# Minibinder changes at the surface of a VOC domain

The binder covers several strands and neighboring loops of a VOC domain-containing protein from the Terrabacteria group, a surface that mixes hydrophobic and charged side chains. All structures and binding outcomes here are computed, not measured.

Target: MTSNHITSLHIRSVPVLDQDEALDFYTSHLGFEVRDDIDLGFMRWLTVGVPGQDTSLLLELVGGPQHDEATAAQVRELVTKGALGGLFLQSSDVHATYAALVDAGVEVTQEPVQQPYGTDFGIRDPFGNHIRIAQPNGASPQEVQEQYDSADA

Starting minibinder, the first working design: SSEYIERLLEIARESGSSTAIEAVEEVRENPTPENLRMLTRVAAFFVAAKGVSRELLDLVRELAKEKGLENVYDDVLEKVFGNSPTMRPFLQ

Computed backbone of the complex, before any changes:
Amino acid sequence: MTSNHITSLHIRSVPVLDQDEALDFYTSHLGFEVRDDIDLGFMRWLTVGVPGQDTSLLLELVGGPQHDEATAAQVRELVTKGALGGLFLQSSDVHATYAALVDAGVEVTQEPVQQPYGTDFGIRDPFGNHIRIAQPNGASPQEVQEQYDSADA
Amino acid sequence: SSEYIERLLEIARESGSSTAIEAVEEVRENPTPENLRMLTRVAAFFVAAKGVSRELLDLVRELAKEKGLENVYDDVLEKVFGNSPTMRPFLQ
């Protein structure tokens, strides 16, 4: 029984500073596929997604139709500083993903670290957006808590 | 001027978007197929992606009917957005 009728997260917007560069990064380096690339005249509707997953990212150019130039300048500054929300992704082989991104020259913010829940690392996209990539190890919440409890002892 | 134009401007102003306001004003001043096409595209985007009321798009359809340009509205919705896997769910 549910009183809400939300069935999925369909699209999440990611602020970008150059849509061609964003498209190349997300498809060539992160393996996303193009869902739509439509020139509406006043803006480019560019969406990508992980193959086999329904959720899409809207690679949305900062300074689009909803923002005046002053607001666009503020958003641009915040993206560059990495001050906006992050993207959390999973990998089936986090060490292979990390090695490929390093070879591609992607900015690394944290090298792979083994955690009770899995191994993760951090990067930034070309515009400054934070991305964390993890390979879960399959541990239950109880197993993760037990590992934290043991480490504190 | 058309009562649809007046209502469209109210909604566009509430959105805070100069792009939406300008698109409505262009059709008010010169109701060409090109200007209606742009207004329809802008309205569809704001409804689908920026949480603007569906009423905006409904009013554009009514304005298009009034100006004898409903085929332009239909073409945009069907040919541009109807084949878009990511926008279509918001516009049907």

Every change is to the binder, and each design is compared with the working design from which it is made.

## Phe45 to Met, Lys50 to Tyr, Thr86 to Ser, Phe90 to Tyr

Binder Phe45 sits among target Phe42, Met43, Trp45 and Pro65, and Lys50 pairs with target Glu60. Thr86 hydrogen-bonds to target Asp36, Trp45 and Thr47, while Phe90 touches target His10 and Ile11.

Predicted affinity decreases. Tyr50 reduces the salt bridge to a hydrogen bond and Ser86 loses target Thr47, either of which could contribute.

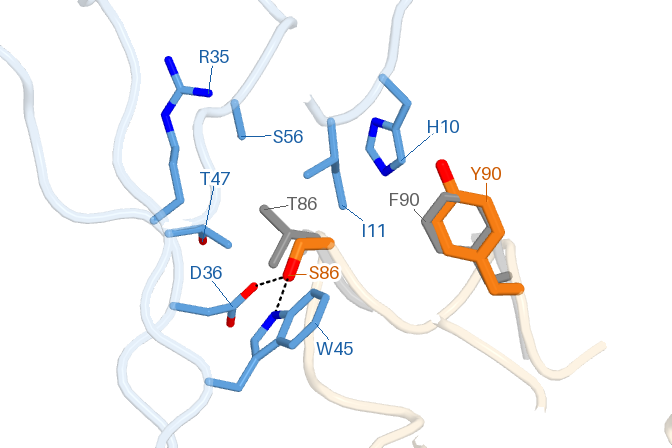
Thr86 to Ser and Phe90 to Tyr near target His10 and Thr47, with old side chains gray, new ones orange and target residues blue. These views use one predicted model apiece and draw its polar contacts as dashes; only those that persist from model to model count as bonds in the text.

## Leu36 to Val, Ala49 to Tyr, Lys50 to Met, Lys67 to Ala

On helix 3, Ala49 touches target Trp45 and Lys50 meets target Glu60 and Gln66. The other two lack steady contacts.

The modelled interaction gets stronger, and this becomes the working design. Tyr49 hydrogen-bonds to target Glu60 and Gln66 and rests against Leu58, plausibly outweighing the lost salt bridge.

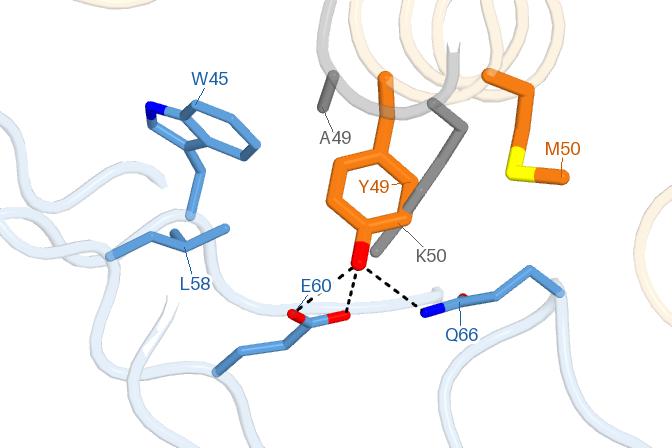
Ala49 to Tyr and Lys50 to Met beside target Glu60 and Gln66.

## Met38 to Gly, Phe81 to Ser, Pro89 to Tyr, Phe90 to Gly

Met38 and Phe81 cover the target's Leu40–Phe42 loop, while Pro89 and Phe90 meet target His10.

The set is predicted to be strongly deleterious, and no reliable pose emerges. Removing three large hydrophobic side chains probably costs packing.

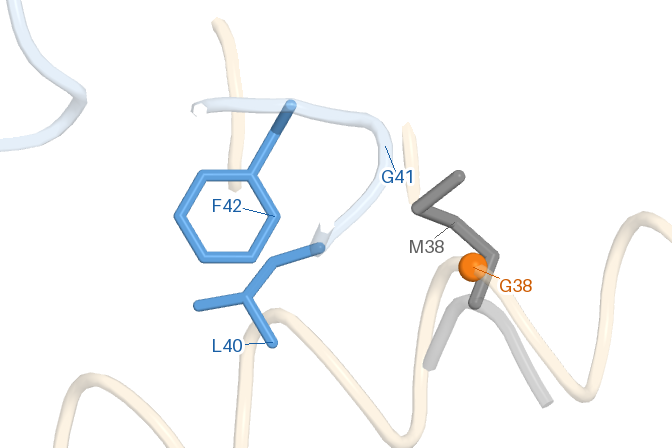
Met38 to Gly near target Gly41 and Phe42.

## Thr19 to Ala, Val42 to His, Pro85 to Ala, Phe90 to Val

Thr19 and Val42 touch target Phe42, Pro85 meets target Asp36, and Phe90 meets target His10.

Predicted affinity falls sharply. Ala19 has no steady contact and Val90 only grazes target His10, suggesting that the smaller side chains leave gaps.

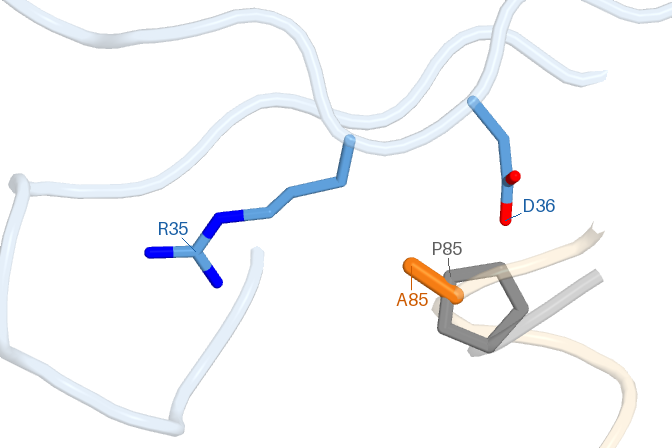
Pro85 to Ala beside target Arg35 and Asp36.

## Met38 to Thr, Phe45 to Tyr, Phe81 to Met, Pro89 to Thr

Met38, Phe45 and Phe81 line the target's Leu40–Met43 loop, and Pro89 touches target His10.

This is computed to be highly unfavorable. Tyr45 keeps its packing and adds a hydrogen bond to target Gln66, but Thr38 and Met81 let go of the loop, a likely cost.

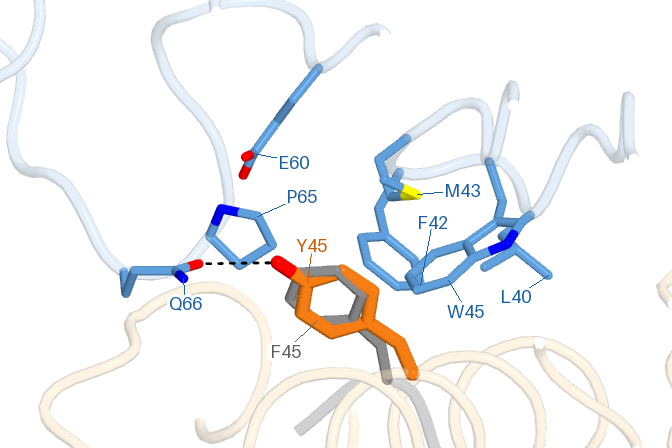
Phe45 to Tyr among target Phe42, Trp45 and Gln66.

## Arg41 to Val, Phe45 to Leu, Pro85 to Gly, Pro89 to Ala

Arg41 lies against target Leu40, Phe45 fills the hydrophobic patch, and the prolines touch target Asp36 and His10.

The modelled interaction gets much weaker, leaving the binder's placement uncertain. Lost aromatic surface and a more flexible backbone may both matter.

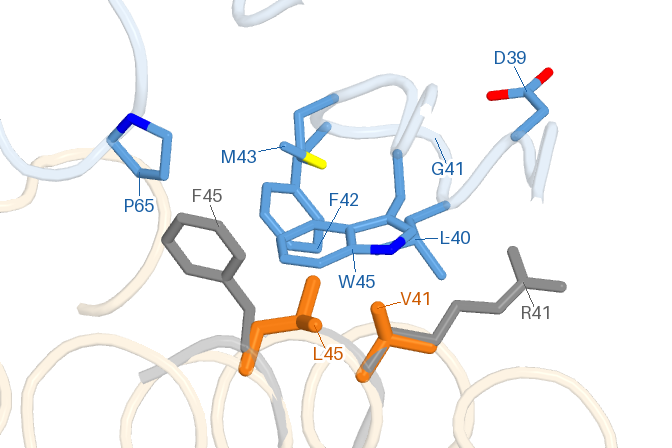
Phe45 to Leu and Arg41 to Val, overlaid on the earlier pose, near target Leu40 and Phe42.

## Arg41 to Ser, Phe46 to Leu, Thr86 to His, Phe90 to Asn

Arg41, Phe46 and Phe90 touch target Leu40, Pro65 and His10 respectively. Thr86 bonds to the target's strands from a loop.

Predicted affinity drops steeply, with no dependable pose. Histidine may be too bulky for the threonine's site, though its effect is not isolated.

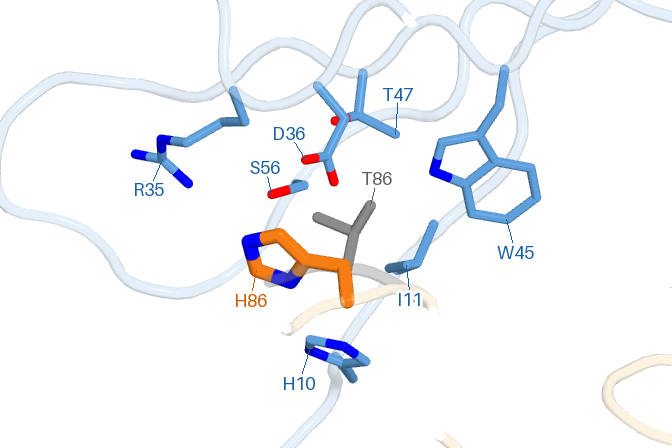
Thr86 to His near target Asp36, Trp45 and Thr47.

## Phe46 to Trp, Phe90 to Leu

Phe46 rests on target Pro65, and Phe90, in helix 6, on target His10.

The pair is predicted to be beneficial and is carried forward. Trp46 keeps its partner, while Leu90 reaches target Trp45. Either may give a closer hydrophobic fit.

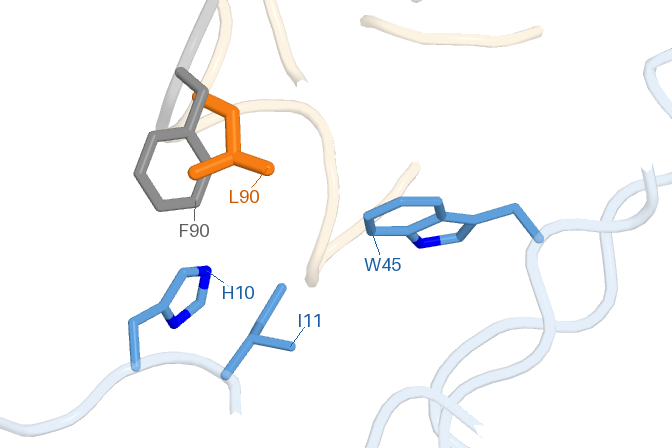
Phe90 to Leu near target His10 and Trp45.

## Thr19 to Ser, Val80 to Asp, Phe81 to Leu, Met87 to Ala

Thr19, Phe81 and Met87 contact target Phe42, Leu40 and Trp45 respectively. Val80 skims target Ile38 and Leu40.

A large decrease in predicted affinity follows. Leu81 and Ala87 keep their partners, but binder Phe45 loses target Trp45 and binder Trp46 loses target Pro65, suggesting that packing loosens more widely.

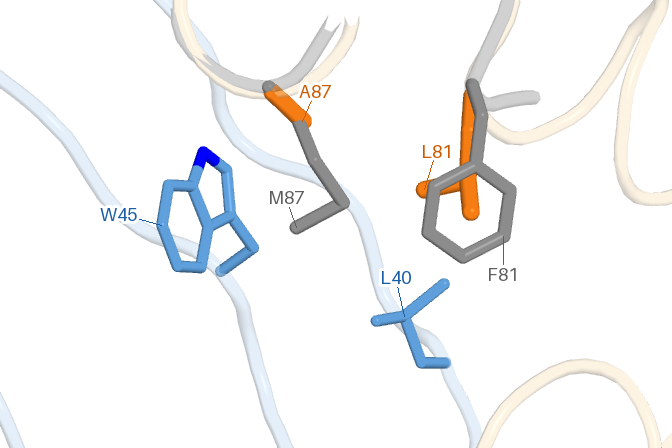
Met87 to Ala and Phe81 to Leu beside target Trp45 and Leu40.

## Arg41 to Lys, Tyr49 to Trp, Phe81 to Trp, Pro89 to Gln

Arg41 and Phe81 touch target Leu40, Tyr49 hydrogen-bonds to target Glu60, and Pro89 brushes target His10.

The modelled interaction gets weaker. Trp49 settles against target Ile11, Trp45 and Leu58 but gives up the bond to Glu60, whose carboxylate probably prefers a polar partner.

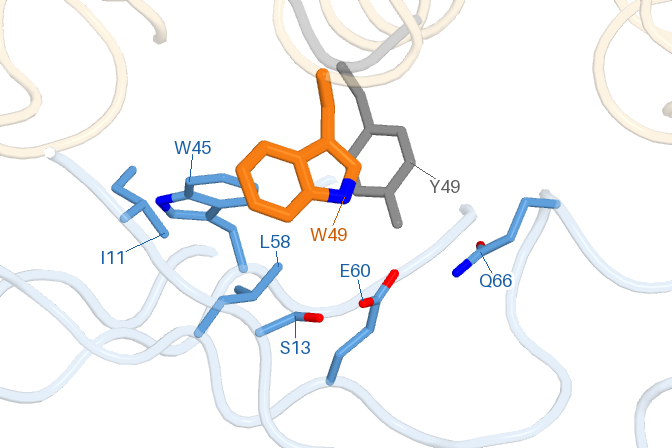
Tyr49 to Trp near target Leu58 and Glu60.

## Arg28 to Ala, Arg41 to Asn, Tyr49 to Arg, Leu77 to Met

Arg41 meets target Leu40, and Tyr49 meets target Glu60 and Gln66. The others have no steady partner on the target.

Predicted affinity increases, and all four changes enter the working design. Arg49 forms a salt bridge with target Glu60, and Asn41 hydrogen-bonds to the backbone of target Leu40. Both could contribute.

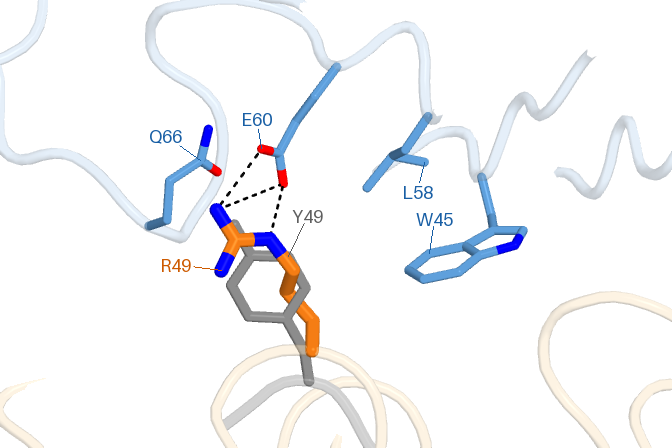
Tyr49 to Arg beside target Glu60 and Gln66.

## Trp46 to His, Phe81 to Leu, Pro85 to Val, Pro89 to His

Trp46 now spans target Phe42 and Pro65, Phe81 covers target Leu40, and the prolines meet target Arg35, Asp36 and His10.

The combination is computed to be very unfavorable. His46 and Leu81 lose steady contact, and binder Thr86 loses its bonds to target His10 and Thr47. Both packing and polar anchoring appear to suffer.

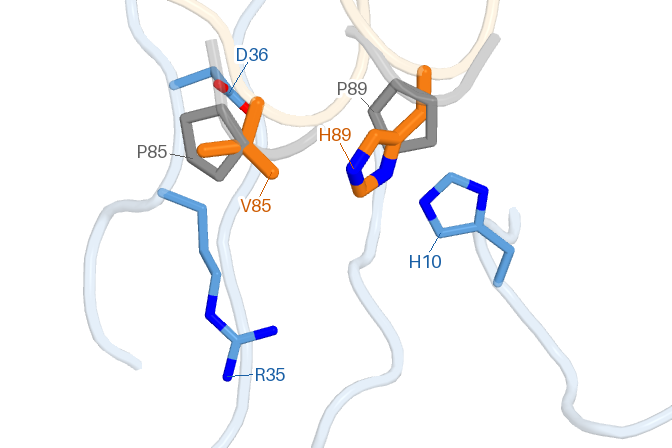
Pro85 to Val and Pro89 to His near target Asp36 and His10.

## Thr86 to Ser, Leu90 to Asp

Besides hydrogen bonding, Thr86 nestles against target Arg35 and Thr47. Leu90 touches target His10 and Trp45.

Predicted affinity decreases greatly, and the binder cannot be placed reliably. Serine keeps the hydroxyl, so the missing methyl group, a charge against aromatic rings, or both may be responsible.

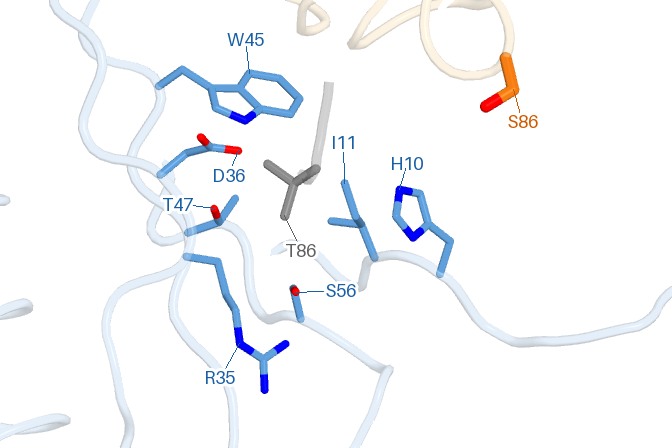
Thr86 to Ser, overlaid on the earlier pose, near target Asp36 and Thr47.

## Phe45 to Ser, Val80 to Tyr, Phe81 to Ile, Pro85 to Lys

Phe45 occupies the hydrophobic patch, Val80 grazes target Ile38, Phe81 touches target Leu40, and Pro85 meets target Arg35 and Asp36.

The modelled interaction gets far weaker. Ser45 retains only target Phe42, a loss that Tyr80's new bond to the backbone of target Asp39 apparently cannot offset.

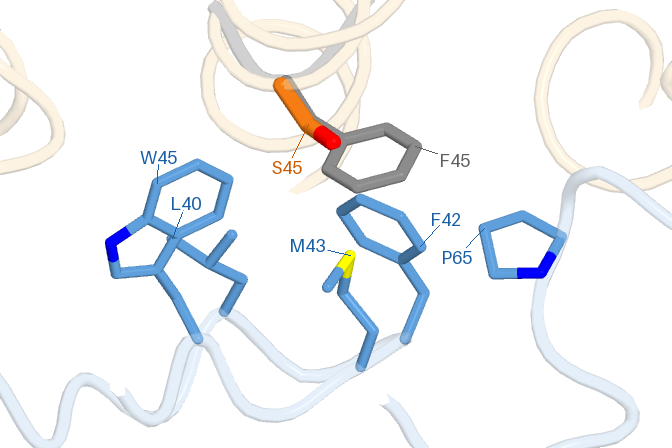
Phe45 to Ser among target Phe42, Met43, Trp45 and Pro65.

## Asn41 to Ala, Arg49 to Lys, Phe81 to Tyr, Ser84 to Ala

Asn41 and Phe81 engage target Leu40, Arg49 pairs with target Glu60, and Ser84 hydrogen-bonds to target Asp36.

These changes are predicted to be markedly deleterious. Lys49 preserves the salt bridge, so likelier causes are the hydrogen bonds lost at binder positions 41 and 84 and Tyr81's lack of steady contact.

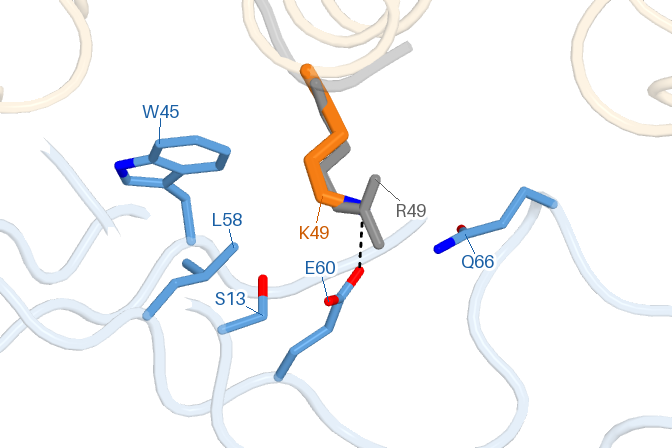
Arg49 to Lys near target Leu58 and Glu60.

## Phe45 to Tyr, Pro85 to Glu, Thr86 to Asn, Leu90 to Met

Phe45, Thr86 and Leu90 all contact target Trp45, and Pro85 lies against target Arg35 and Asp36.

Predicted affinity is much lower, although Glu85 gains a salt bridge with target Arg35. Asn86 and Met90 no longer engage target Trp45, and binder Phe81 leaves target Leu40, which may explain the decline.

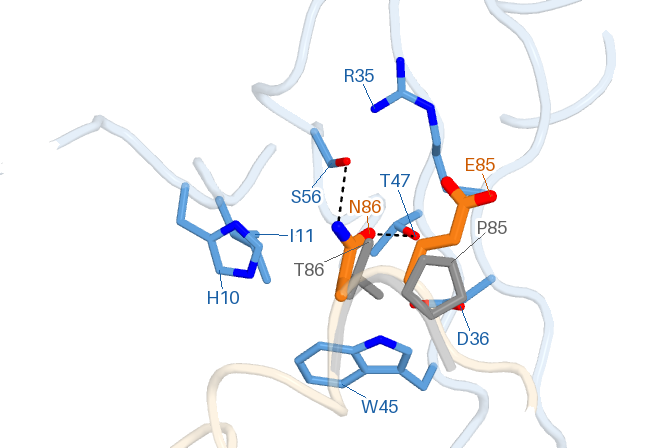
Thr86 to Asn and Pro85 to Glu near target Arg35, Trp45 and Thr47.

## The resulting binder

The best design has far higher predicted affinity than the start and a confidently modelled interface. Its new residues are Ala28, Val36, Asn41, Trp46, Arg49, Met50, Ala67, Met77 and Leu90.

Sequence: SSEYIERLLEIARESGSSTAIEAVEEVAENPTPENVRMLTNVAAFWVARMGVSRELLDLVRELAKEAGLENVYDDVMEKVFGNSPTMRPLLQ

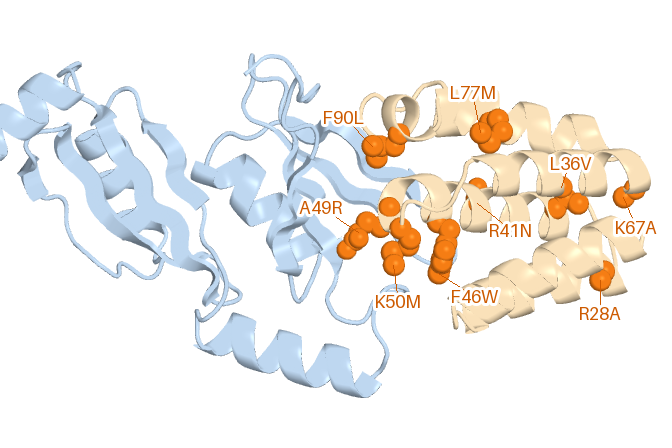
The final complex, with the target pale blue, the binder pale orange and changed side chains as orange spheres.

## What this target wants

The predictions favor hydrophobic cover for the target's loops: aromatic rings at binder positions 45 and 46 over target Phe42 and Pro65, and Phe81 against target Leu40. Binder Met87 and Leu90 add nonpolar contact with target Trp45.

They also favor well-placed polar partners: Arg49 for target Glu60, Asn41 for the backbone of target Leu40, and the binder's Ser84–Pro85–Thr86 loop along target Asp36, with the threonine also bonding to target Trp45 and Thr47.

Every design that replaces binder Phe45, Phe81, Pro85 or Thr86 is predicted to bind more weakly, although none of these changes is tested alone. The predictions argue against shrinking the side chains that cover the target's loops, or trading their packing for an extra hydrogen bond or salt bridge.